# Antibody Fv variants against a Bartonella DUF2853 family protein

Target sequence: MTNDLADIKLYDPNPDEAAIERLRHRLALVMKKQDASLVATSDPQELERVEKWVQDILGADEQSAKRSVLKVANMMSGDRRKSRMTFYYLIARQLNALHKI

Starting Fv: VH: EVQLVQSGAEVKKPGSSVKVSCKASGYTFTNVIYSWVRQAPGQGLEWMGEIDIFNGDTYYAQKFQGRVTITADESTSTAYMELSSLRSEDTAVYYCARSDARLPSNPPYWGQGTLVTVSS VL: NFMLTQPHSVSESPGKTVTISCTRSSGLIELYAVQWYQQRPGSAPTTVIYRISNRPSGVPDRFSGSIDSSSNSASLTISGLKTEDEADYYCQSSDDKLDADVFGGGTKLTVL

A model of the two together, with the target as the first chain:
Amino acid sequence: MTNDLADIKLYDPNPDEAAIERLRHRLALVMKKQDASLVATSDPQELERVEKWVQDILGADEQSAKRSVLKVANMMSGDRRKSRMTFYYLIARQLNALHKI
Amino acid sequence: EVQLVQSGAEVKKPGSSVKVSCKASGYTFTNVIYSWVRQAPGQGLEWMGEIDIFNGDTYYAQKFQGRVTITADESTSTAYMELSSLRSEDTAVYYCARSDARLPSNPPYWGQGTLVTVSS
Amino acid sequence: NFMLTQPHSVSESPGKTVTISCTRSSGLIELYAVQWYQQRPGSAPTTVIYRISNRPSGVPDRFSGSIDSSSNSASLTISGLKTEDEADYYCQSSDDKLDADVFGGGTKLTVL
Repeated sequence: MTNDLADIKLYDPNPDEAAIERLRHRLALVMKKQDASLVATSDPQELERVEKWVQDILGADEQSAKRSVLKVANMMSGDRRKSRMTFYYLIARQLNALHKI
Repeated sequence: EVQLVQSGAEVKKPGSSVKVSCKASGYTFTNVIYSWVRQAPGQGLEWMGEIDIFNGDTYYAQKFQGRVTITADESTSTAYMELSSLRSEDTAVYYCARSDARLPSNPPYWGQGTLVTVSS
Repeated sequence: NFMLTQPHSVSESPGKTVTISCTRSSGLIELYAVQWYQQRPGSAPTTVIYRISNRPSGVPDRFSGSIDSSSNSASLTISGLKTEDEADYYCQSSDDKLDADVFGGGTKLTVL
């Protein structure tokens, strides 16, 4: 069991494990950079990059991407650190788009 | 329900190091962060750093980078903070605190504090 | 990093209500959990509010927390003030960009 699965289970007790594995592969290059395993919601440039991914990969329009990113940021507002895997997974689930990963 | 018991007061000489322990009792685990906060006499609370037990990551305030080391022993539910190159201005009460790392359903819990006095 | 600014002191009579503010200098207040701690002289801090408005078990319901997005601030409100409420109060929040967990400077509450 990976740390990603255990972390996601805190938010989704019955996660789509196949979707998690696909997401891990998509994010592999991003996750190799320093500090890339976490999302900084206080950084506007970070949020723009996430919004672009949501549009490009999940097919959301710009407004839906912005709303979903903000909603998940709010859901995770109690977290000291926000895992990128969990953040992206929750956005995809929020948009009913786990199948598009 | 979680209790944090810290090691006893210490008197140290300038240039030495101190290691303070913080043992959690009660049910505890994986979704936790142990933080270290100090309070100099008559001053406010100052965050020093923390360890995320879930993934082992440590984070340190810039002021203490290079002098502080935070570790944990999950088998004993004990966190440690070591501060090196002590100076007189490091005289303070050192607190540990335990927080839920994700989706907090519990308040932060505080240890009783450990007085560290640095004097010649 | 960001700062949390609190009034240095507040005072009020028993039975009245006080509000202690905590203004965040950068980043949106609603995106980061805000904790409030009470510290009586000679004692460790204790949590009276966490995650903006949640009250730990055993904390009286006269303690409440809120935020105001327009002023980018959090507030601790204590109604029905008692002399035992005389203490220092600290707000605390974080930033997920870098190693920034920050305490406010503290507010000394005097109950006259």

The site on the DUF2853 protein comprises a helix bearing Asp7, Leu10 and Tyr11, a loop around Thr41 and Ser42, and a helix leading into the loop from Ser77 to Lys82. Numbering is sequential along each chain. Antibody residues are marked heavy or light, and unmarked residues are the target's.

All structures and binding changes come from a structure prediction model, not from measurement. Each design is built on and compared with the reference, the best design so far.

## Arginine in place of heavy Ala101, serine in place of light Lys97

These mutations seem to diminish predicted affinity. The arginine forms salt bridges with Asp7 and Asp79, but alanine's backbone hydrogen bond to Arg80 disappears, the pose shifts, and heavy Arg102 loses its own bridge to Asp7. The serine gives up lysine's contacts with Ala40 and Asp43. Neither mutation can be blamed alone, and neither is kept.

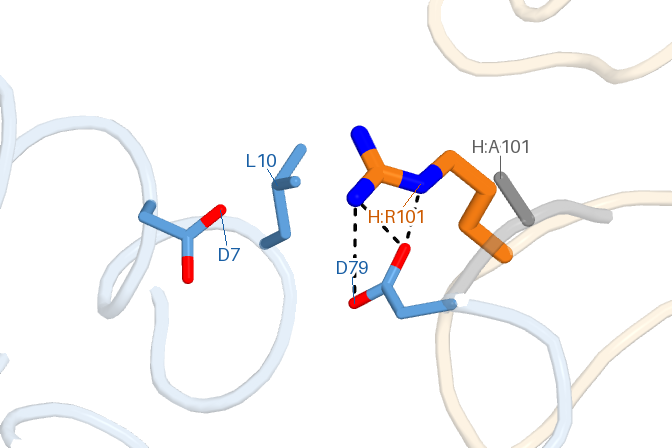
Arginine (orange) in place of heavy Ala101 (gray), with target Asp7, Leu10 and Asp79 (blue) and the old binder overlaid on the new pose. Dashes in these pictures mark polar contacts in a single prediction; the text goes by what most predictions agree on, which may be fewer bonds.

## Glutamate in place of heavy Tyr59

Modeling suggests that the binder loses affinity with this glutamate, so the reference stands. Tyrosine rests against Arg81, whereas the variant cannot be placed reliably. Although glutamate complements arginine's charge, a broad aromatic face may suit this spot better.

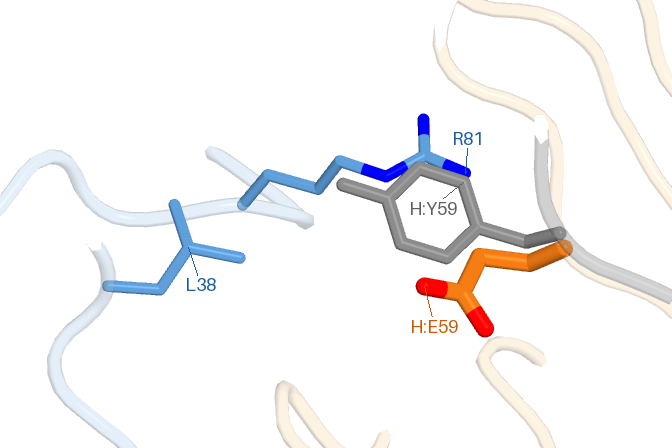
Glutamate in place of heavy Tyr59, with target Leu38 and Arg81.

## Methionine in place of heavy Arg102

If methionine is introduced, the predicted verdict is severe impairment. Arginine pairs with Asp7 and lies against Leu10, Tyr11 and Asp79, and without it the binding mode is uncertain. Methionine is similarly long and flexible, so the missing positive charge probably matters.

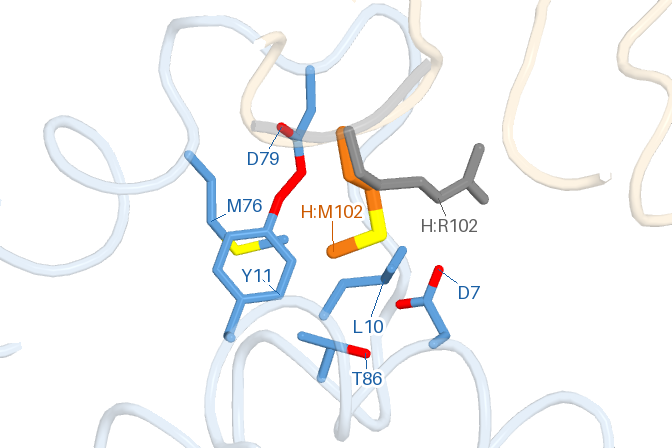
Methionine in place of heavy Arg102, overlaid on the earlier pose, with target Asp7, Leu10, Tyr11 and Asp79.

## Aspartate in place of light Ile52

This mutation seems to enhance predicted affinity, and the design becomes the reference. Neither residue touches the target consistently, so direct contacts do not explain the gain. Elsewhere, light Glu30 and light Leu31 engage Asn74 and heavy Leu103 reaches Leu10, while heavy Phe54 leaves Ala6.

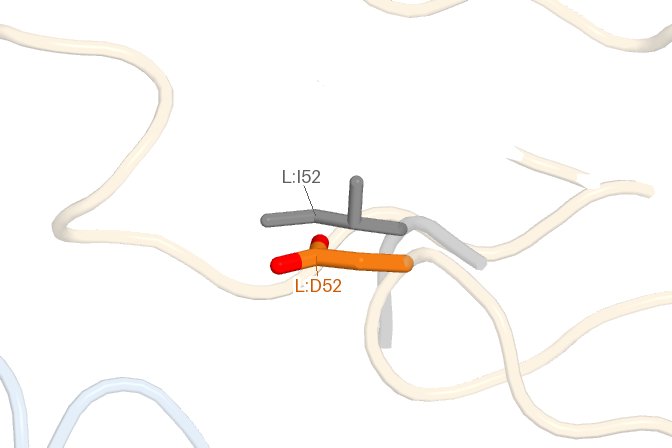
Aspartate in place of light Ile52, with no target residue near enough to draw.

## Aspartate in place of light Leu31, arginine in place of light Asp96

Modeling suggests a large loss of affinity, and the pair is dropped. In the reference, the leucine covers Ala73 and Asn74, while light Asp96 hydrogen-bonds to Thr41 and Ser42 and pairs with Lys82. The variant has no dependable pose. Charging a nonpolar contact or setting arginine beside Lys82 could each be responsible.

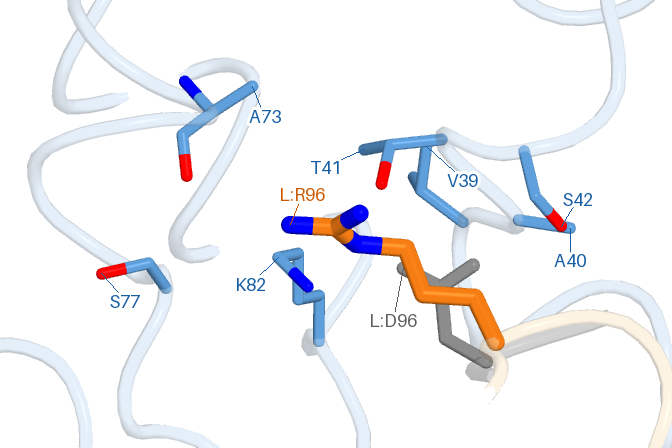
Arginine in place of light Asp96, overlaid on the earlier pose, with target Ala40, Thr41, Ser42 and Lys82.

## Proline in place of heavy Leu103

If proline is introduced, binding is expected to suffer. Leucine contacts Leu10 and Tyr11 and hydrogen-bonds through its backbone to Asp79, whereas proline meets only Gly78. Its shorter reach and lack of an amide hydrogen plausibly explain the loss. Leucine stays.

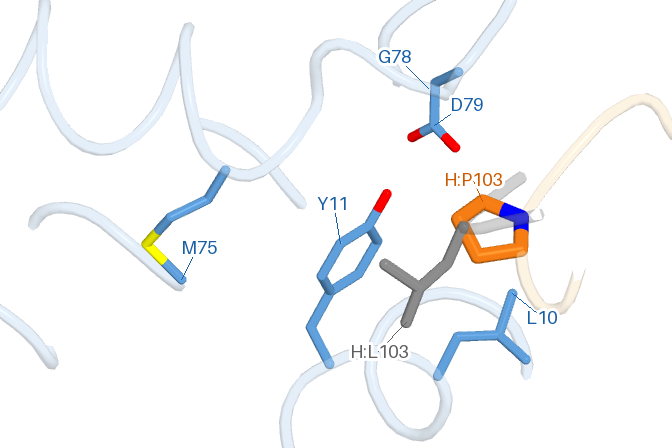
Proline in place of heavy Leu103, with target Leu10, Tyr11, Gly78 and Asp79.

## Glycine in place of heavy Arg102

Glycine seems to diminish predicted affinity sharply. No side chain remains to pair with Asp7 or cover Leu10 and Asp79, and the model cannot settle on an arrangement. As with methionine, an acidic patch presumably misses its positive partner.

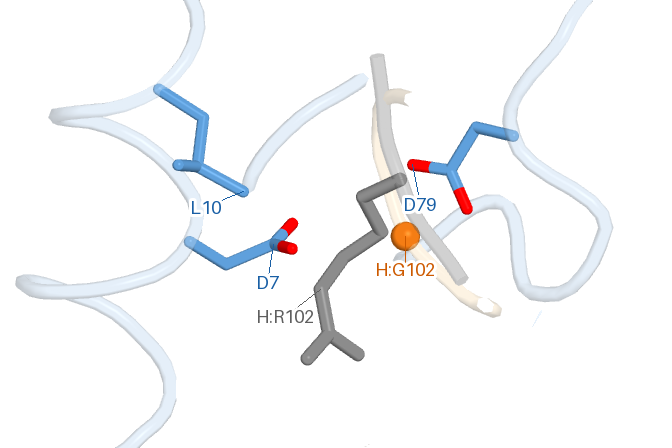
Glycine in place of heavy Arg102, with target Asp7, Leu10 and Asp79.

## Isoleucine in place of light Leu31

Modeling suggests that the binder loses affinity upon this exchange, so leucine is retained. Isoleucine keeps the contact with Ala73 but trades Asn74 for Thr41. Because the two residues are isomers, shape appears to matter beyond hydrophobicity.

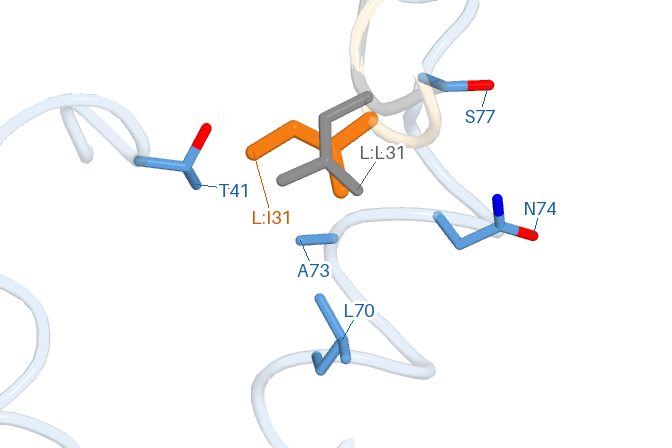
Isoleucine in place of light Leu31, with target Thr41, Ala73 and Asn74.

## Histidine in place of heavy Tyr59

If histidine is introduced, the computed verdict is impairment. Tyrosine's contact with Arg81 vanishes, and histidine finds no lasting partner. Heavy Asp52 gains a salt bridge to Arg81, but heavy Arg102 leaves Leu10. As with glutamate, the larger ring seems preferable, and it is kept.

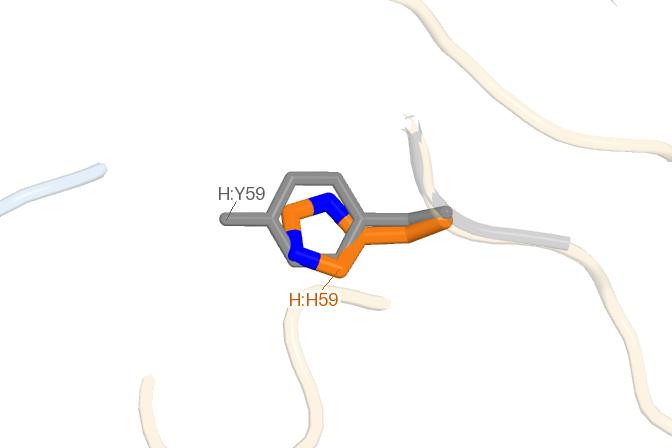
Histidine in place of heavy Tyr59, with the old binder overlaid on the new pose and no target residue within drawing range.

## Serine in place of both heavy Ala101 and light Lys97

The two serines seem to diminish predicted affinity and are not kept. The heavy serine only grazes Gly78, Asp79 and Arg80, lacking alanine's backbone bond to Arg80. The light serine hydrogen-bonds to Ser42, as lysine's backbone does, but forfeits Ala40 and Asp43. Either loss could contribute.

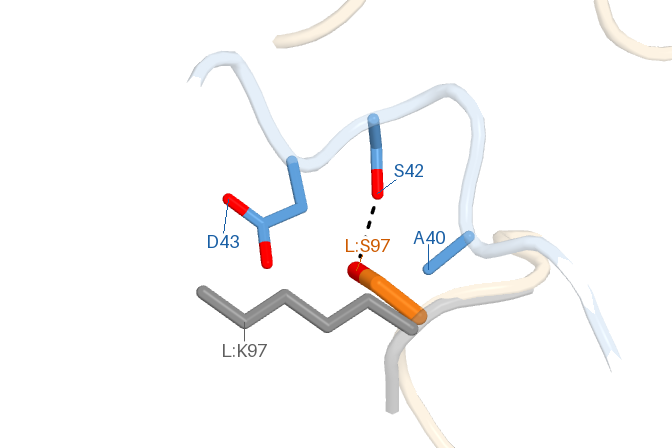
Serine in place of light Lys97, with target Ala40, Ser42 and Asp43.

## Asparagine in place of light Tyr32, lysine in place of light Ser94

Modeling suggests that the binder gains affinity, and both mutations enter the reference. Like tyrosine, asparagine hydrogen-bonds to Thr41 and Ser42, and its compact amide adds Lys82. Where serine makes no stable contact, lysine lies against Arg80 despite their like charges, perhaps tolerated because acidic binder residues also meet Arg80. The credit cannot be divided between the two.

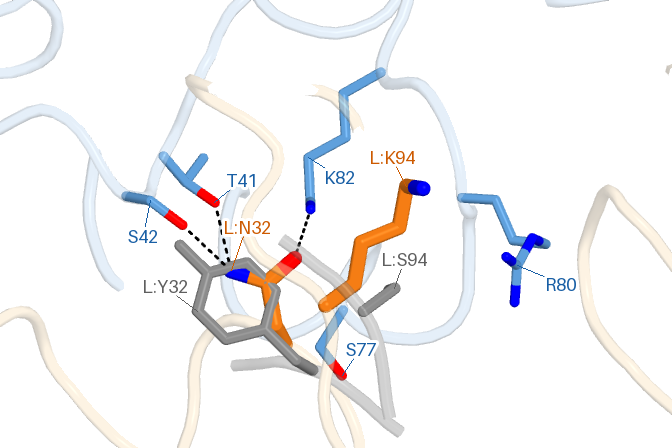
Asparagine in place of light Tyr32 and lysine in place of light Ser94, with target Thr41, Ser42, Arg80 and Lys82.

## Leucine in place of heavy Arg102

If leucine is introduced, predicted binding is greatly impaired. Arginine's salt bridge to Asp7 and contacts with Leu10 and Asp79 give way to an unresolved pose. Nonpolar bulk again seems a poor substitute for charge, and arginine remains.

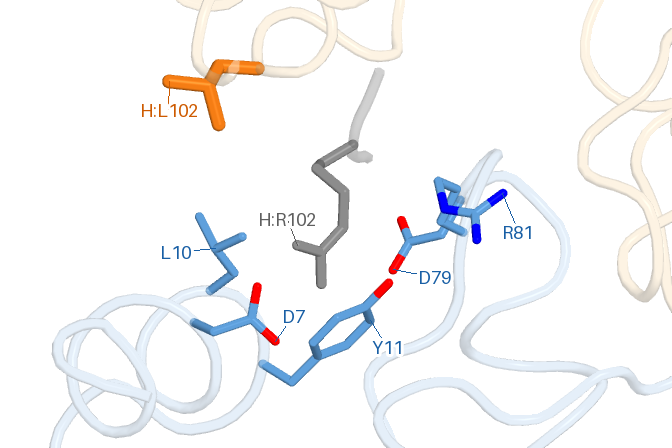
Leucine in place of heavy Arg102, overlaid on the earlier pose, with target Asp7, Leu10, Tyr11 and Asp79.

## Glycine in place of light Asp101

This mutation seems to leave predicted affinity roughly intact, and the reference is unchanged. Aspartate's salt bridge to Arg80 dwindles to a glancing contact. The pose shifts, separating heavy Arg102 from Asp7 but bringing heavy Phe54 onto Leu10 and heavy Tyr59 onto Arg80, which may compensate.

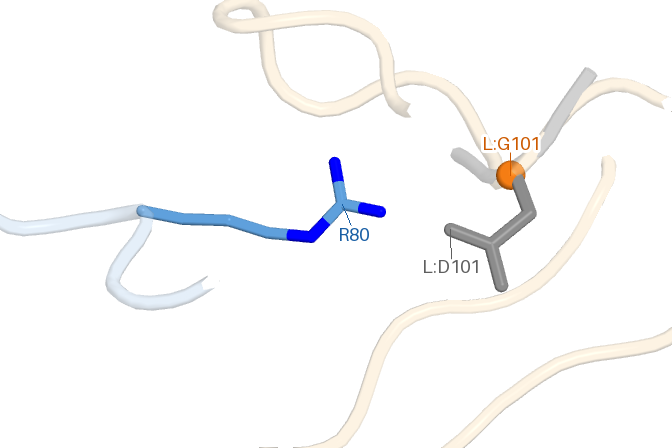
Glycine in place of light Asp101, with target Arg80 and the old binder overlaid on the new pose.

## Tyrosine in place of heavy Asn55

Modeling suggests that the binder gains affinity with this tyrosine, making the design the reference. Asparagine has no persistent partner, whereas the longer tyrosine hydrogen-bonds to Asp7. The pose shifts: heavy Asn31 and heavy Phe54 meet Leu10, heavy Arg102 releases Asp7, and heavy Ala101 and heavy Leu103 lose their backbone bonds to the target. The gain may reflect this whole rearrangement.

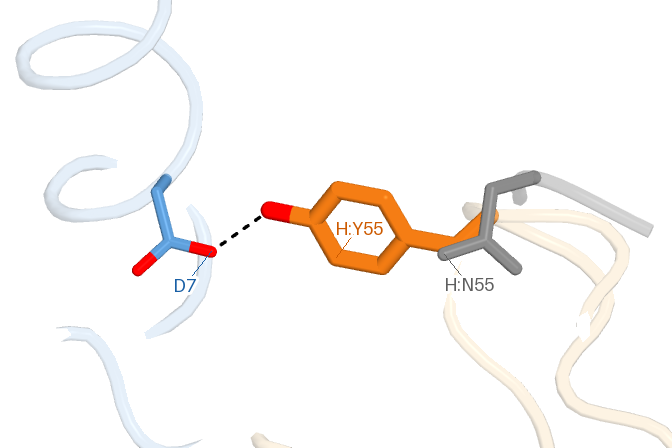
Tyrosine in place of heavy Asn55, with target Asp7 and the old binder overlaid on the new pose.

## Serine in place of heavy Ala101

If this serine is introduced alone, binding is predicted to weaken, so alanine stays. Alanine brushes Tyr11, Gly78 and Asp79, and serine only the latter two. Such faint contacts do not explain the loss.

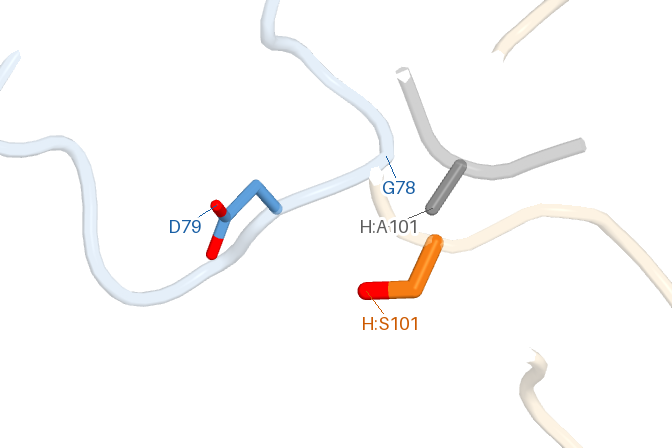
Serine in place of heavy Ala101, with target Gly78 and Asp79.

## The resulting Fv and the target's preferences

The best design carries aspartate in place of light Ile52, asparagine in place of light Tyr32, lysine in place of light Ser94 and tyrosine in place of heavy Asn55. Its interface is modeled with confidence, and its predicted binding is far better than that of the starting Fv.

Final Fv: VH: EVQLVQSGAEVKKPGSSVKVSCKASGYTFTNVIYSWVRQAPGQGLEWMGEIDIFYGDTYYAQKFQGRVTITADESTSTAYMELSSLRSEDTAVYYCARSDARLPSNPPYWGQGTLVTVSS VL: NFMLTQPHSVSESPGKTVTISCTRSSGLIELNAVQWYQQRPGSAPTTVIYRDSNRPSGVPDRFSGSIDSSSNSASLTISGLKTEDEADYYCQSKDDKLDADVFGGGTKLTVL

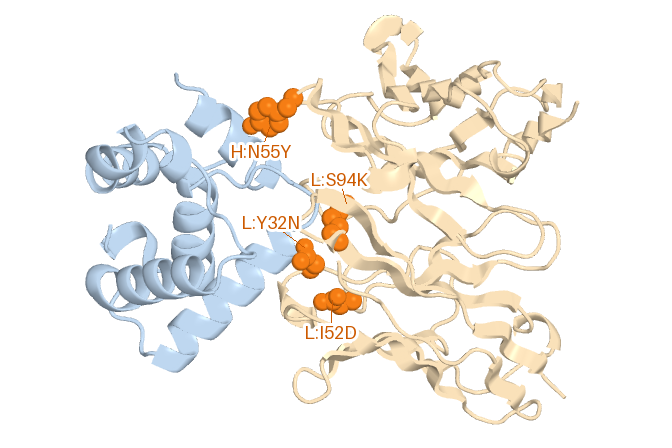
The final complex, with the target pale blue, the binder pale orange and side chains differing from the start as orange spheres.

On the heavy chain, the predictions favor arginine at 102 most clearly, which in the final pose pairs with Asp79 and covers Leu10 and Tyr11. They also favor tyrosine at 55 to reach Asp7, tyrosine at 59 against Arg80, alanine at 101 and leucine over proline at 103.

On the light chain, they favor leucine at 31 against Leu47 and Leu70, and aspartate at 52, now hydrogen-bonded to Asn74. Asparagine at 32 and lysine at 94 are supported as a pair, both now touching Ser77. Light Asp96 bonds to Thr41, and heavy Glu50 and light Asp101 balance the charge of Arg80, although light Asp101 appears dispensable.

The predictions disfavor uncharged residues at heavy 102, glutamate or histidine at heavy 59, isoleucine at light 31, and aspartate at light 31 combined with arginine at light 96.